How does a small helical protein hold on to a surface that is greasy in some places and charged in others? That is the problem posed by this site on a CBS domain protein from bacteria. Leucines, alanines and a tryptophan offer oily ground, while arginines, lysines and glutamates sit among them. A binder has to bury carbon against the first group and answer the charges of the second. Both the structures and the outcomes below are computed, not measured: they are a model's scoring of the interface, and whether any design truly binds is unknown.

Target sequence: MSIGQFCIRDTVIVDKDDTIVEAAKVMRAHHVGSVVVVEEAEGGCKPLGILTDRDLVVEILAEEVAPDAVTVGDVMSFELVTAQEQDGLWETLQRMRAHGVRRIPVVDERGLLVGIISADDYLEILAGELGELARLLAREKGREEQARSA

Starting binder, 91 residues: SIEEVLKNLLKVIDLIEGNPEAKKLKKKILKIIKLIKKIKDDDDDDELFDIIELLIEIFQEFIFMIFNNSGGGGRRRFRRRFRRFRRRLRR

Structure prediction before any mutation:
Amino acid sequence: MSIGQFCIRDTVIVDKDDTIVEAAKVMRAHHVGSVVVVEEAEGGCKPLGILTDRDLVVEILAEEVAPDAVTVGDVMSFELVTAQEQDGLWETLQRMRAHGVRRIPVVDERGLLVGIISADDYLEILAGELGELARLLAREKGREEQARSA
Amino acid sequence: SIEEVLKNLLKVIDLIEGNPEAKKLKKKILKIIKLIKKIKDDDDDDELFDIIELLIEIFQEFIFMIFNNSGGGGRRRFRRRFRRFRRRLRR
Repeated sequence: MSIGQFCIRDTVIVDKDDTIVEAAKVMRAHHVGSVVVVEEAEGGCKPLGILTDRDLVVEILAEEVAPDAVTVGDVMSFELVTAQEQDGLWETLQRMRAHGVRRIPVVDERGLLVGIISADDYLEILAGELGELARLLAREKGREEQARSA
Repeated sequence: SIEEVLKNLLKVIDLIEGNPEAKKLKKKILKIIKLIKKIKDDDDDDELFDIIELLIEIFQEFIFMIFNNSGGGGRRRFRRRFRRFRRRLRR
């Protein structure tokens, strides 16, 4: 009963040593506005933060930085806010709100990246749960009407 | 979409006539639908988090209302669903 159960495991990543041009190409290719920045570690990748298309506009284009030699690591000031696989959904939501982040990488007990969860994912989870409750109540009303008619 | 789910939930709540808690829940759901329609993609994270927290409240209130008004079999199914959801939330 955990974040690990609900996080997105097919996570779009870039390495801190990738160029910002390559990061932008990854965003375009996967149709995403953000990627998880990682560094290699034994057994996987450690998350360092999240890079967004807004970061590229603000830090590179607006500053007129030549982009072809600049790495992701050169641009980012990293704020490491993560969740553990075993963390609860409410605790994680409150952490996201407290740190002002809409997305949070999920890690295992070794600190290796497992996935990501966003505020939009919370909306999908709640839509599913509320939809199921509505269906259950509608079925119960239908059963009551059939029993009454019998 | 969450808006469509909420509209369906309103239809189901209308089946519960004469219940003050059902009226209260309906008003809260209509408020959330209005807030969802106002929200822009990424302009206000606090409003998005407010909507998510309100949806959690609605889920809990809906379960509680059903427990108070349901007959045996339905109450058991809703209770199991609520315990599952609460375990997902609490940590």

The starting binder uses three helices. Helix 1 lays I2, V5, L9 and V12 along the target's A127, L130, A134 and L137. Helix 3 sets F49, I52, L55, I56 and F59 among the target's L93, L123, L126 and L130, with D45, D46, D50 and E53 facing its R97 and R102. Helix 4 adds F78 and F85, plus arginines near the target's glutamates. Each design below changes the current lead, which at first is this starting binder.

### D45H

What happens when an acid facing an arginine becomes a histidine? The mutation is D45H, on helix 3. D45 forms a salt bridge with the target's R102 and rests against it.

Prediction: the design is inferior by the score, and the starting binder remains the current lead. H45 hydrogen-bonds to the backbone of the target's G100 and touches V101 and R102, but the salt bridge is gone. Losing a negative charge beside an arginine is the likely reason.

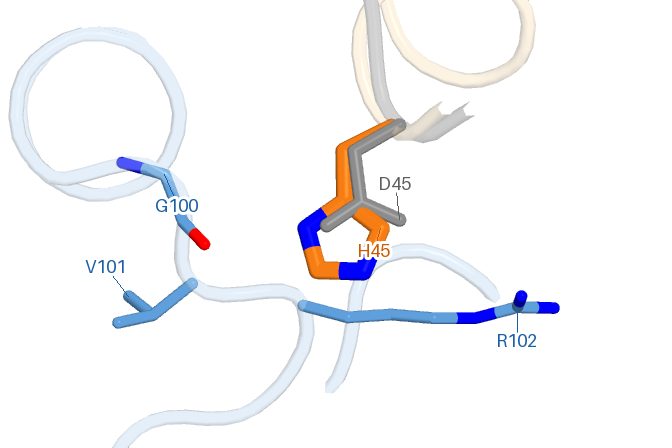
Close-up of D45H, old side chain gray and new one orange, with the target's G100, V101 and R102 in blue. These views use one predicted model apiece and draw its polar contacts as dashes; the text counts only contacts that most of the models share.

### L55N

Can a polar side chain stand in for a leucine on helix 3? The mutation is L55N. L55 lies against the target's L126.

Prediction: much reduced binding, so the current lead is kept. N55 now leans on the target's L130 instead, and nearby E53 loses its hydrogen bond to the target's Q94. An amide is probably a poor match for a surface made of leucines.

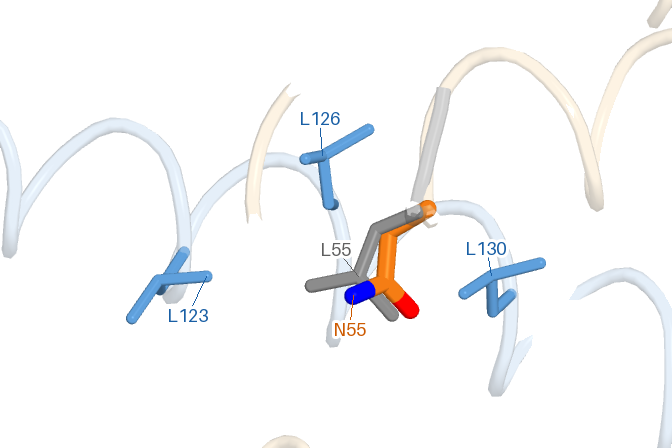
Close-up of L55N with the target's L123, L126 and L130.

### F49D + F59R

What if two helix 3 phenylalanines both become charged? The mutations are F49D and F59R. F49 sits among the target's L93, M96, R97 and A119; F59 covers E129, L130 and L133.

Prediction: the design ranks far lower, and the current lead stands. The model does not place either new side chain reliably, so there are no new contacts to read. Swapping two greasy rings for charges probably costs more than any pairing with R97 or E129 returns, though the two mutations cannot be separated here.

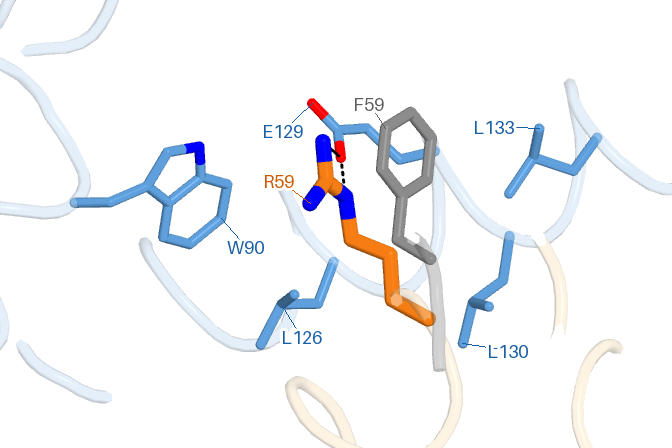
Close-up of F59R with the target's W90, L126, E129, L130 and L133.

### R87V + R91N

Do two arginines near the end of the binder matter? The mutations are R87V, on helix 4, and R91N, at the chain's last residue. R87 rests on the target's M1, and R91 hydrogen-bonds to the backbone of its Q86.

Prediction: binding is essentially unchanged, and the current lead is not replaced. V87 has no steady partner on the target, and N91 only grazes its G88, L89 and W90. The arginine contacts probably contribute little, since losing both leaves the score level.

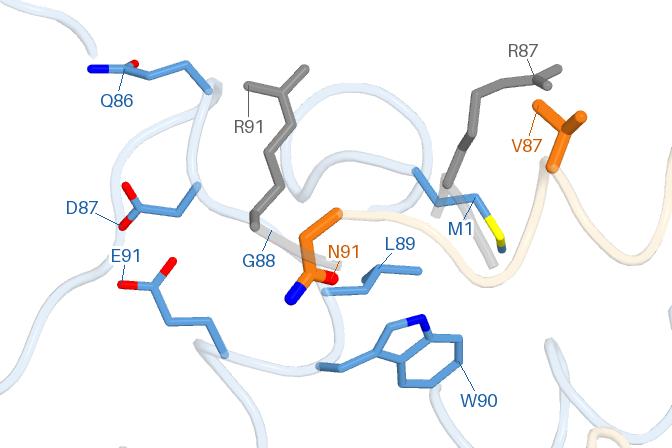
Close-up of R87V and R91N with the target's M1, Q86, D87, G88, L89, W90 and E91.

### F49W

If one aromatic ring works at position 49, does a larger one? The mutation is F49W, on helix 3. F49 touches the target's L93, M96, R97 and A119.

Prediction: far inferior by the score, leaving the current lead in place. W49 has no dependable position in the model, so its contacts cannot be described. The extra bulk may simply not fit where phenylalanine does.

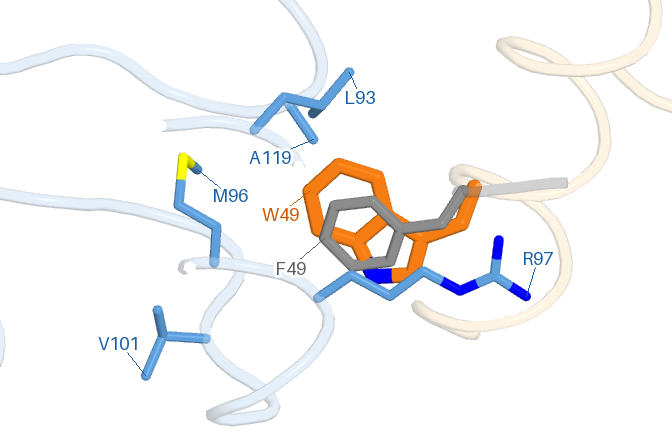
Close-up of F49W with the target's L93, M96, R97, V101 and A119.

### N8Y + L89F

What do two added rings do, one on helix 1 and one on helix 4? The mutations are N8Y and L89F. N8 has no steady contact with the target. L89 lies against the target's W90 and pairs with it backbone to backbone.

Prediction: the design ranks higher and becomes the current lead. Y8 settles on the target's A134 and R135, while F89 reaches its L89, Y122, I125 and L126. Added aromatic surface over greasy residues is a plausible cause, but the pair was tried together, so neither mutation can claim the gain.

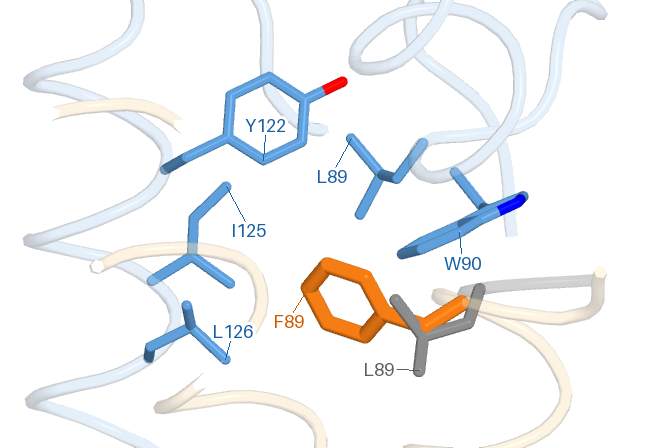
Close-up of L89F with the target's L89, W90, Y122, I125 and L126.

### L48M

Is the shape of leucine needed at position 48? The mutation is L48M, on helix 3. L48 touches the target's R102, A119 and L123.

Prediction: no real change in binding, so the current lead carries on. M48 keeps A119 and L123 but gives up R102. The two side chains are both greasy and similar in size, which probably explains the tie.

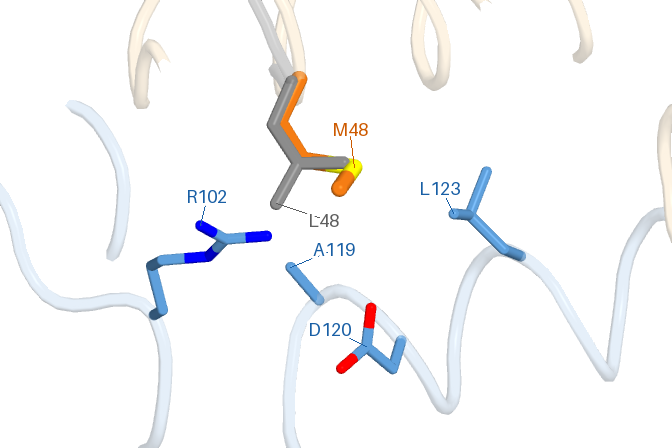
Close-up of L48M with the target's R102, A119, D120 and L123.

### L9I + R77E

What follows from reshaping a greasy residue and reversing a charge? The mutations are L9I, on helix 1, and R77E, on helix 4. L9 lies on the target's A134. R77 touches L136 and forms a salt bridge with E140, but also sits near the like-charged R143.

Prediction: the score barely moves, and the current lead is retained. I9 shifts to the target's L130; E77 keeps L136 and loses the salt bridge. Removing the repulsion from R143 may offset that loss.

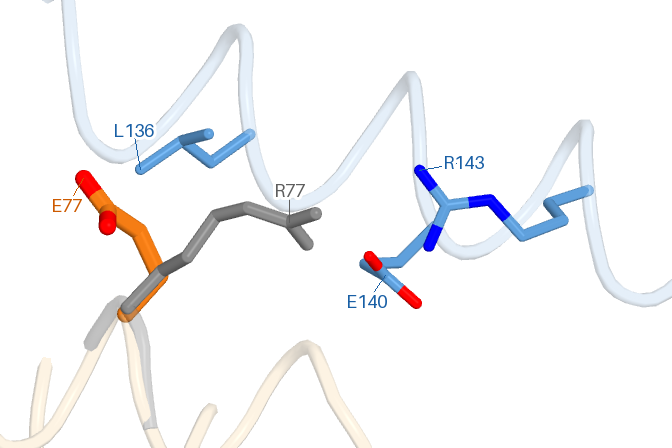
Close-up of R77E with the target's L136, E140 and R143.

### L9Q + L15E

Can helix 1 give up two leucines for polar side chains? The mutations are L9Q and L15E. L9 rests on the target's A134, and L15 on its K141.

Prediction: binding is greatly reduced, and the current lead remains. E15 does gain a salt bridge with K141, and Q9 lies against L130. Around them, Y8 loses R135 and F59 loses L133. The new salt bridge evidently does not make up for the lost greasy surface, although the blame cannot be divided between the two.

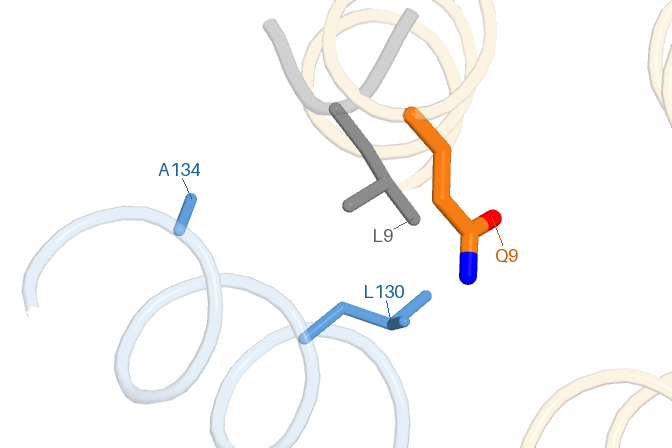
Close-up of L9Q with the target's L130 and A134.

### N69D + R91E

Do new negative charges help at the ends of helices 3 and 4? The mutations are N69D and R91E. N69 only brushes the target's K141 and E144, while R91 rests on its W90.

Prediction: this design ranks level with the current lead, which is kept. D69 forms a salt bridge with K141, and E91 leaves W90 for slight contact with the target's G88 and E91. One gain and one loss may cancel out.

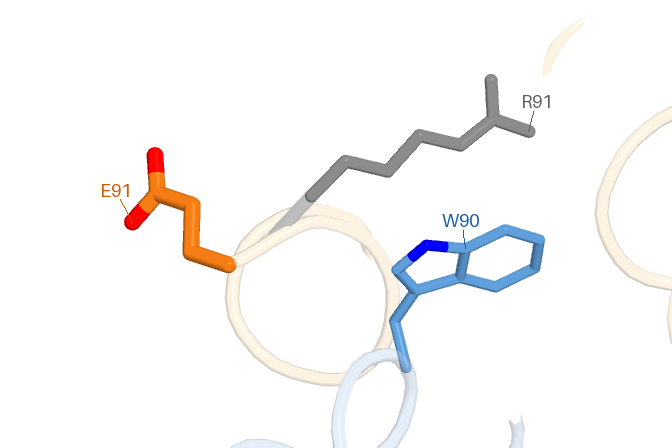
Close-up of R91E with the target's W90.

### I52W + F62I

What if bulk is added at one helix 3 position and trimmed at another? The mutations are I52W and F62I. I52 sits among the target's L93, A119, Y122 and L123; F62 covers L133, A134 and L137.

Prediction: far lower in rank, with no change of lead. Neither new side chain is placed with confidence, so the contacts explain nothing directly. Crowding by the tryptophan is possible, but so is a cost from the smaller I62.

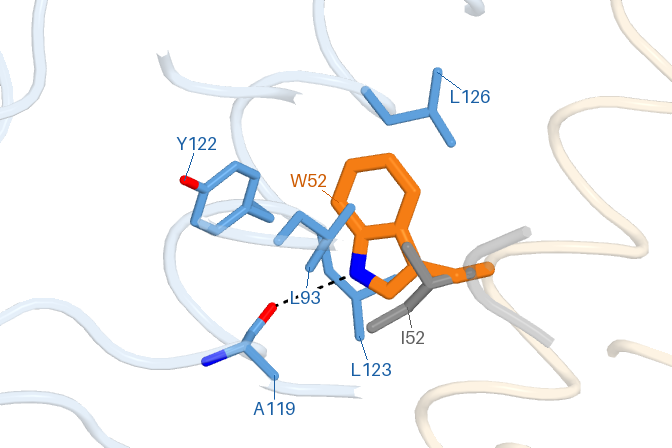
Close-up of I52W with the target's L93, A119, Y122, L123 and L126.

### F49P + F89N

Can the interface do without both of these rings? The mutations are F49P, on helix 3, and F89N, on helix 4. F49 touches the target's L93, M96 and R97; F89 touches its L89, Y122, I125 and L126.

Prediction: binding drops sharply, and the current lead holds. The model gives no trustworthy placement for P49 or N89. The loss of two aromatic surfaces is the likely reason, with their shares unknown.

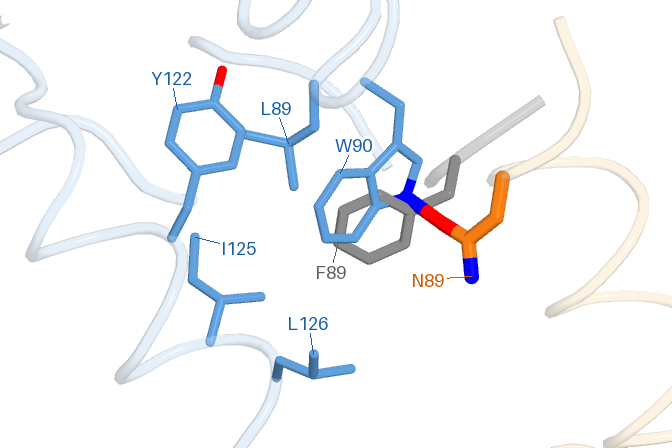
Close-up of F89N with the target's L89, W90, Y122, I125 and L126.

### R75V

Does a helix 4 arginine that touches nothing still matter? The mutation is R75V. R75 has no steady contact with the target.

Prediction: binding is unchanged, and the current lead stays. V75 has no steady contact either, which fits a position that takes little part in the interface.

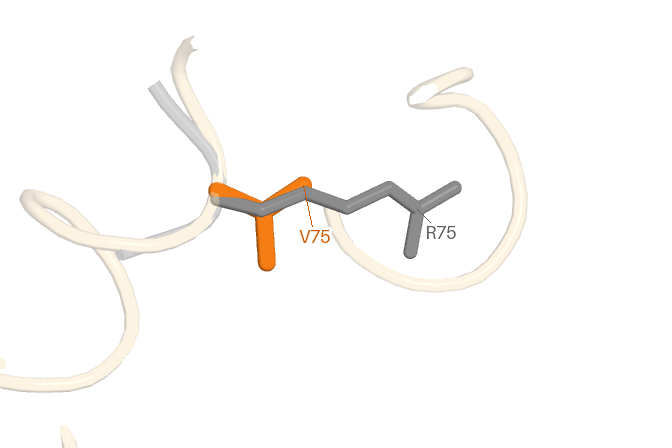
Close-up of R75V, where no target residue is close enough to be drawn.

### Y8Q + R81N

What if a ring on helix 1 and a charge on helix 4 both become amides? The mutations are Y8Q and R81N. Y8 rests on the target's A134 and R135. R81 touches E132 and L133 and forms a salt bridge with E132.

Prediction: about equal by the score, so the current lead is kept. Q8 just grazes A134, while N81 holds E132 by a hydrogen bond. That remaining polar link may soften the loss of charge.

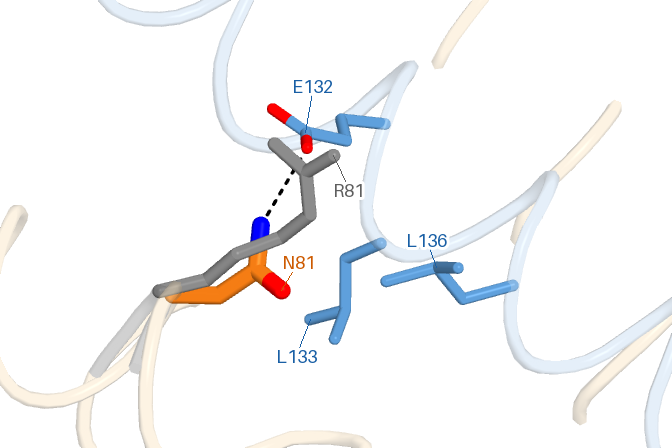
Close-up of R81N with the target's E132, L133 and L136.

### L6A + F49L

Will a greasy side chain without a ring serve at position 49? The mutations are L6A, on helix 1, and F49L, on helix 3. L6 scarcely meets the target's L130; F49 touches L93, M96 and R97.

Prediction: strongly inferior, and the current lead survives. L49 keeps L93 and R97 but loses M96, and A6 touches nothing steadily. The missing ring is a likely cause, though L6A may contribute.

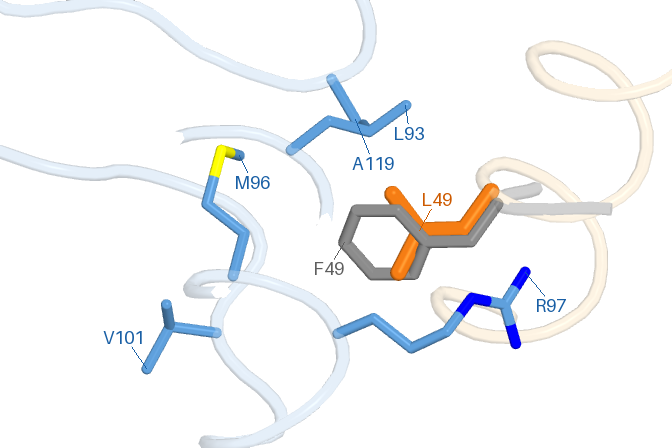
Close-up of F49L with the target's L93, M96, R97, V101 and A119.

### F89W

Does a larger ring suit position 89? The mutation is F89W, on helix 4. F89 lies against the target's L89, Y122, I125 and L126.

Prediction: the design is superior by the score and takes over as the current lead. W89 keeps all four contacts and adds E129, which it both touches and hydrogen-bonds. Greater aromatic surface plus a polar NH group probably accounts for the gain, and here a single mutation earns it.

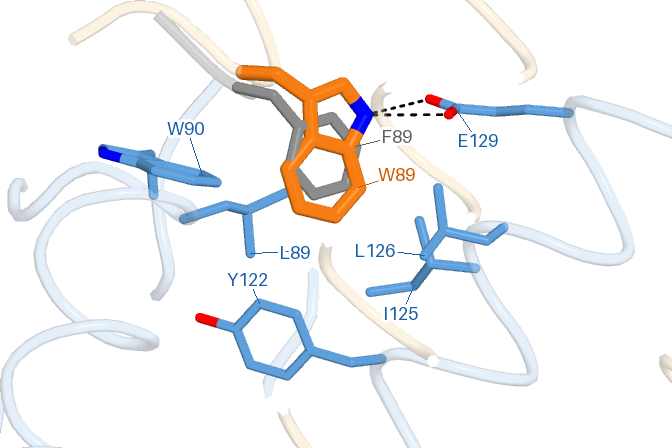
Close-up of F89W with the target's L89, W90, Y122, I125, L126 and E129.

### D42W + L48Y

Can larger rings help where helix 3 begins? The mutations are D42W, in the loop just before it, and L48Y, within it. D42 scarcely reaches the target's R102; L48 touches R102, A119 and L123.

Prediction: reduced binding, so the current lead is unchanged. Y48 keeps its three contacts and adds a hydrogen bond to the target's D120, while W42 finds no steady partner. D45 also loses some contact with R102, but the contacts do not clearly explain the result.

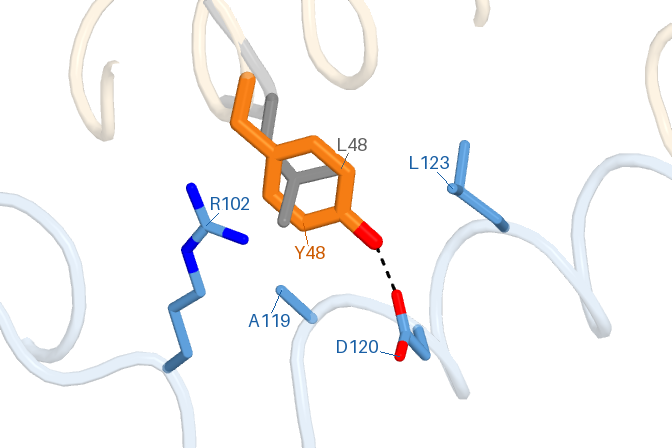
Close-up of L48Y with the target's R102, A119, D120 and L123.

### F49M

Is a long, flexible, greasy side chain enough at position 49? The mutation is F49M, on helix 3. F49 touches the target's L93, M96 and R97.

Prediction: the design ranks far below the current lead, which stays. M49 still meets M96 and R97 but loses L93. Methionine is greasy but not aromatic, so the flat ring itself probably matters.

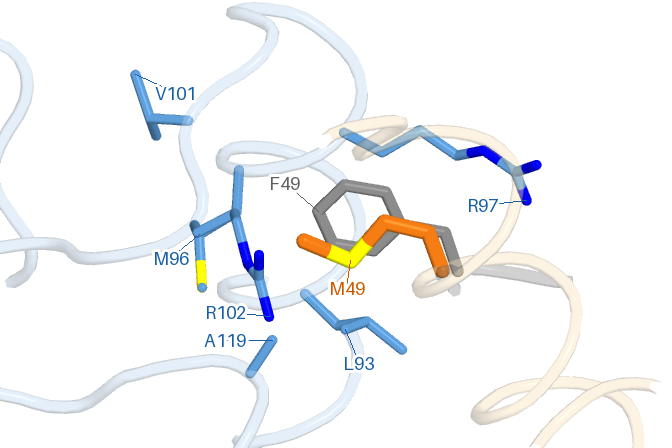
Close-up of F49M with the target's L93, M96, R97, V101, R102 and A119.

### What this target wants from a binder

The best design overall is the one made by F89W. It differs from the starting binder by N8Y and L89W, and its predicted binding is far better.

Final binder: SIEEVLKYLLKVIDLIEGNPEAKKLKKKILKIIKLIKKIKDDDDDDELFDIIELLIEIFQEFIFMIFNNSGGGGRRRFRRRFRRFRRRWRR

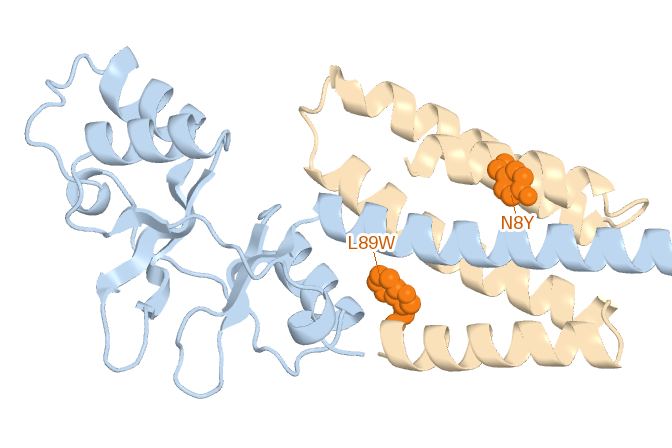
The whole final complex, target pale blue and binder pale orange, with the side chains that differ from the start as orange spheres.

The predictions favor phenylalanine at 49 above all. Tryptophan and methionine each fail there alone, and leucine, aspartate and proline fail in company. Position 89 favors a broad ring, with tryptophan ahead of phenylalanine over the target's L89, Y122, I125 and L126. Position 55 favors a greasy side chain over asparagine, and 48 accepts leucine or methionine. Position 9 tolerates isoleucine, while glutamine appears only in a poor pair. An acid is favored at 45, facing the target's R102.

Positions 75, 87 and 91 look forgiving, as do 69, 77 and 81 for the changes tried, mostly in pairs. Y8 may matter less than W89, since the pair that removes it scores level. What the predictions warn against is polar or charged replacement of buried greasy residues, and the assumption that a bigger ring, or one new salt bridge, always helps.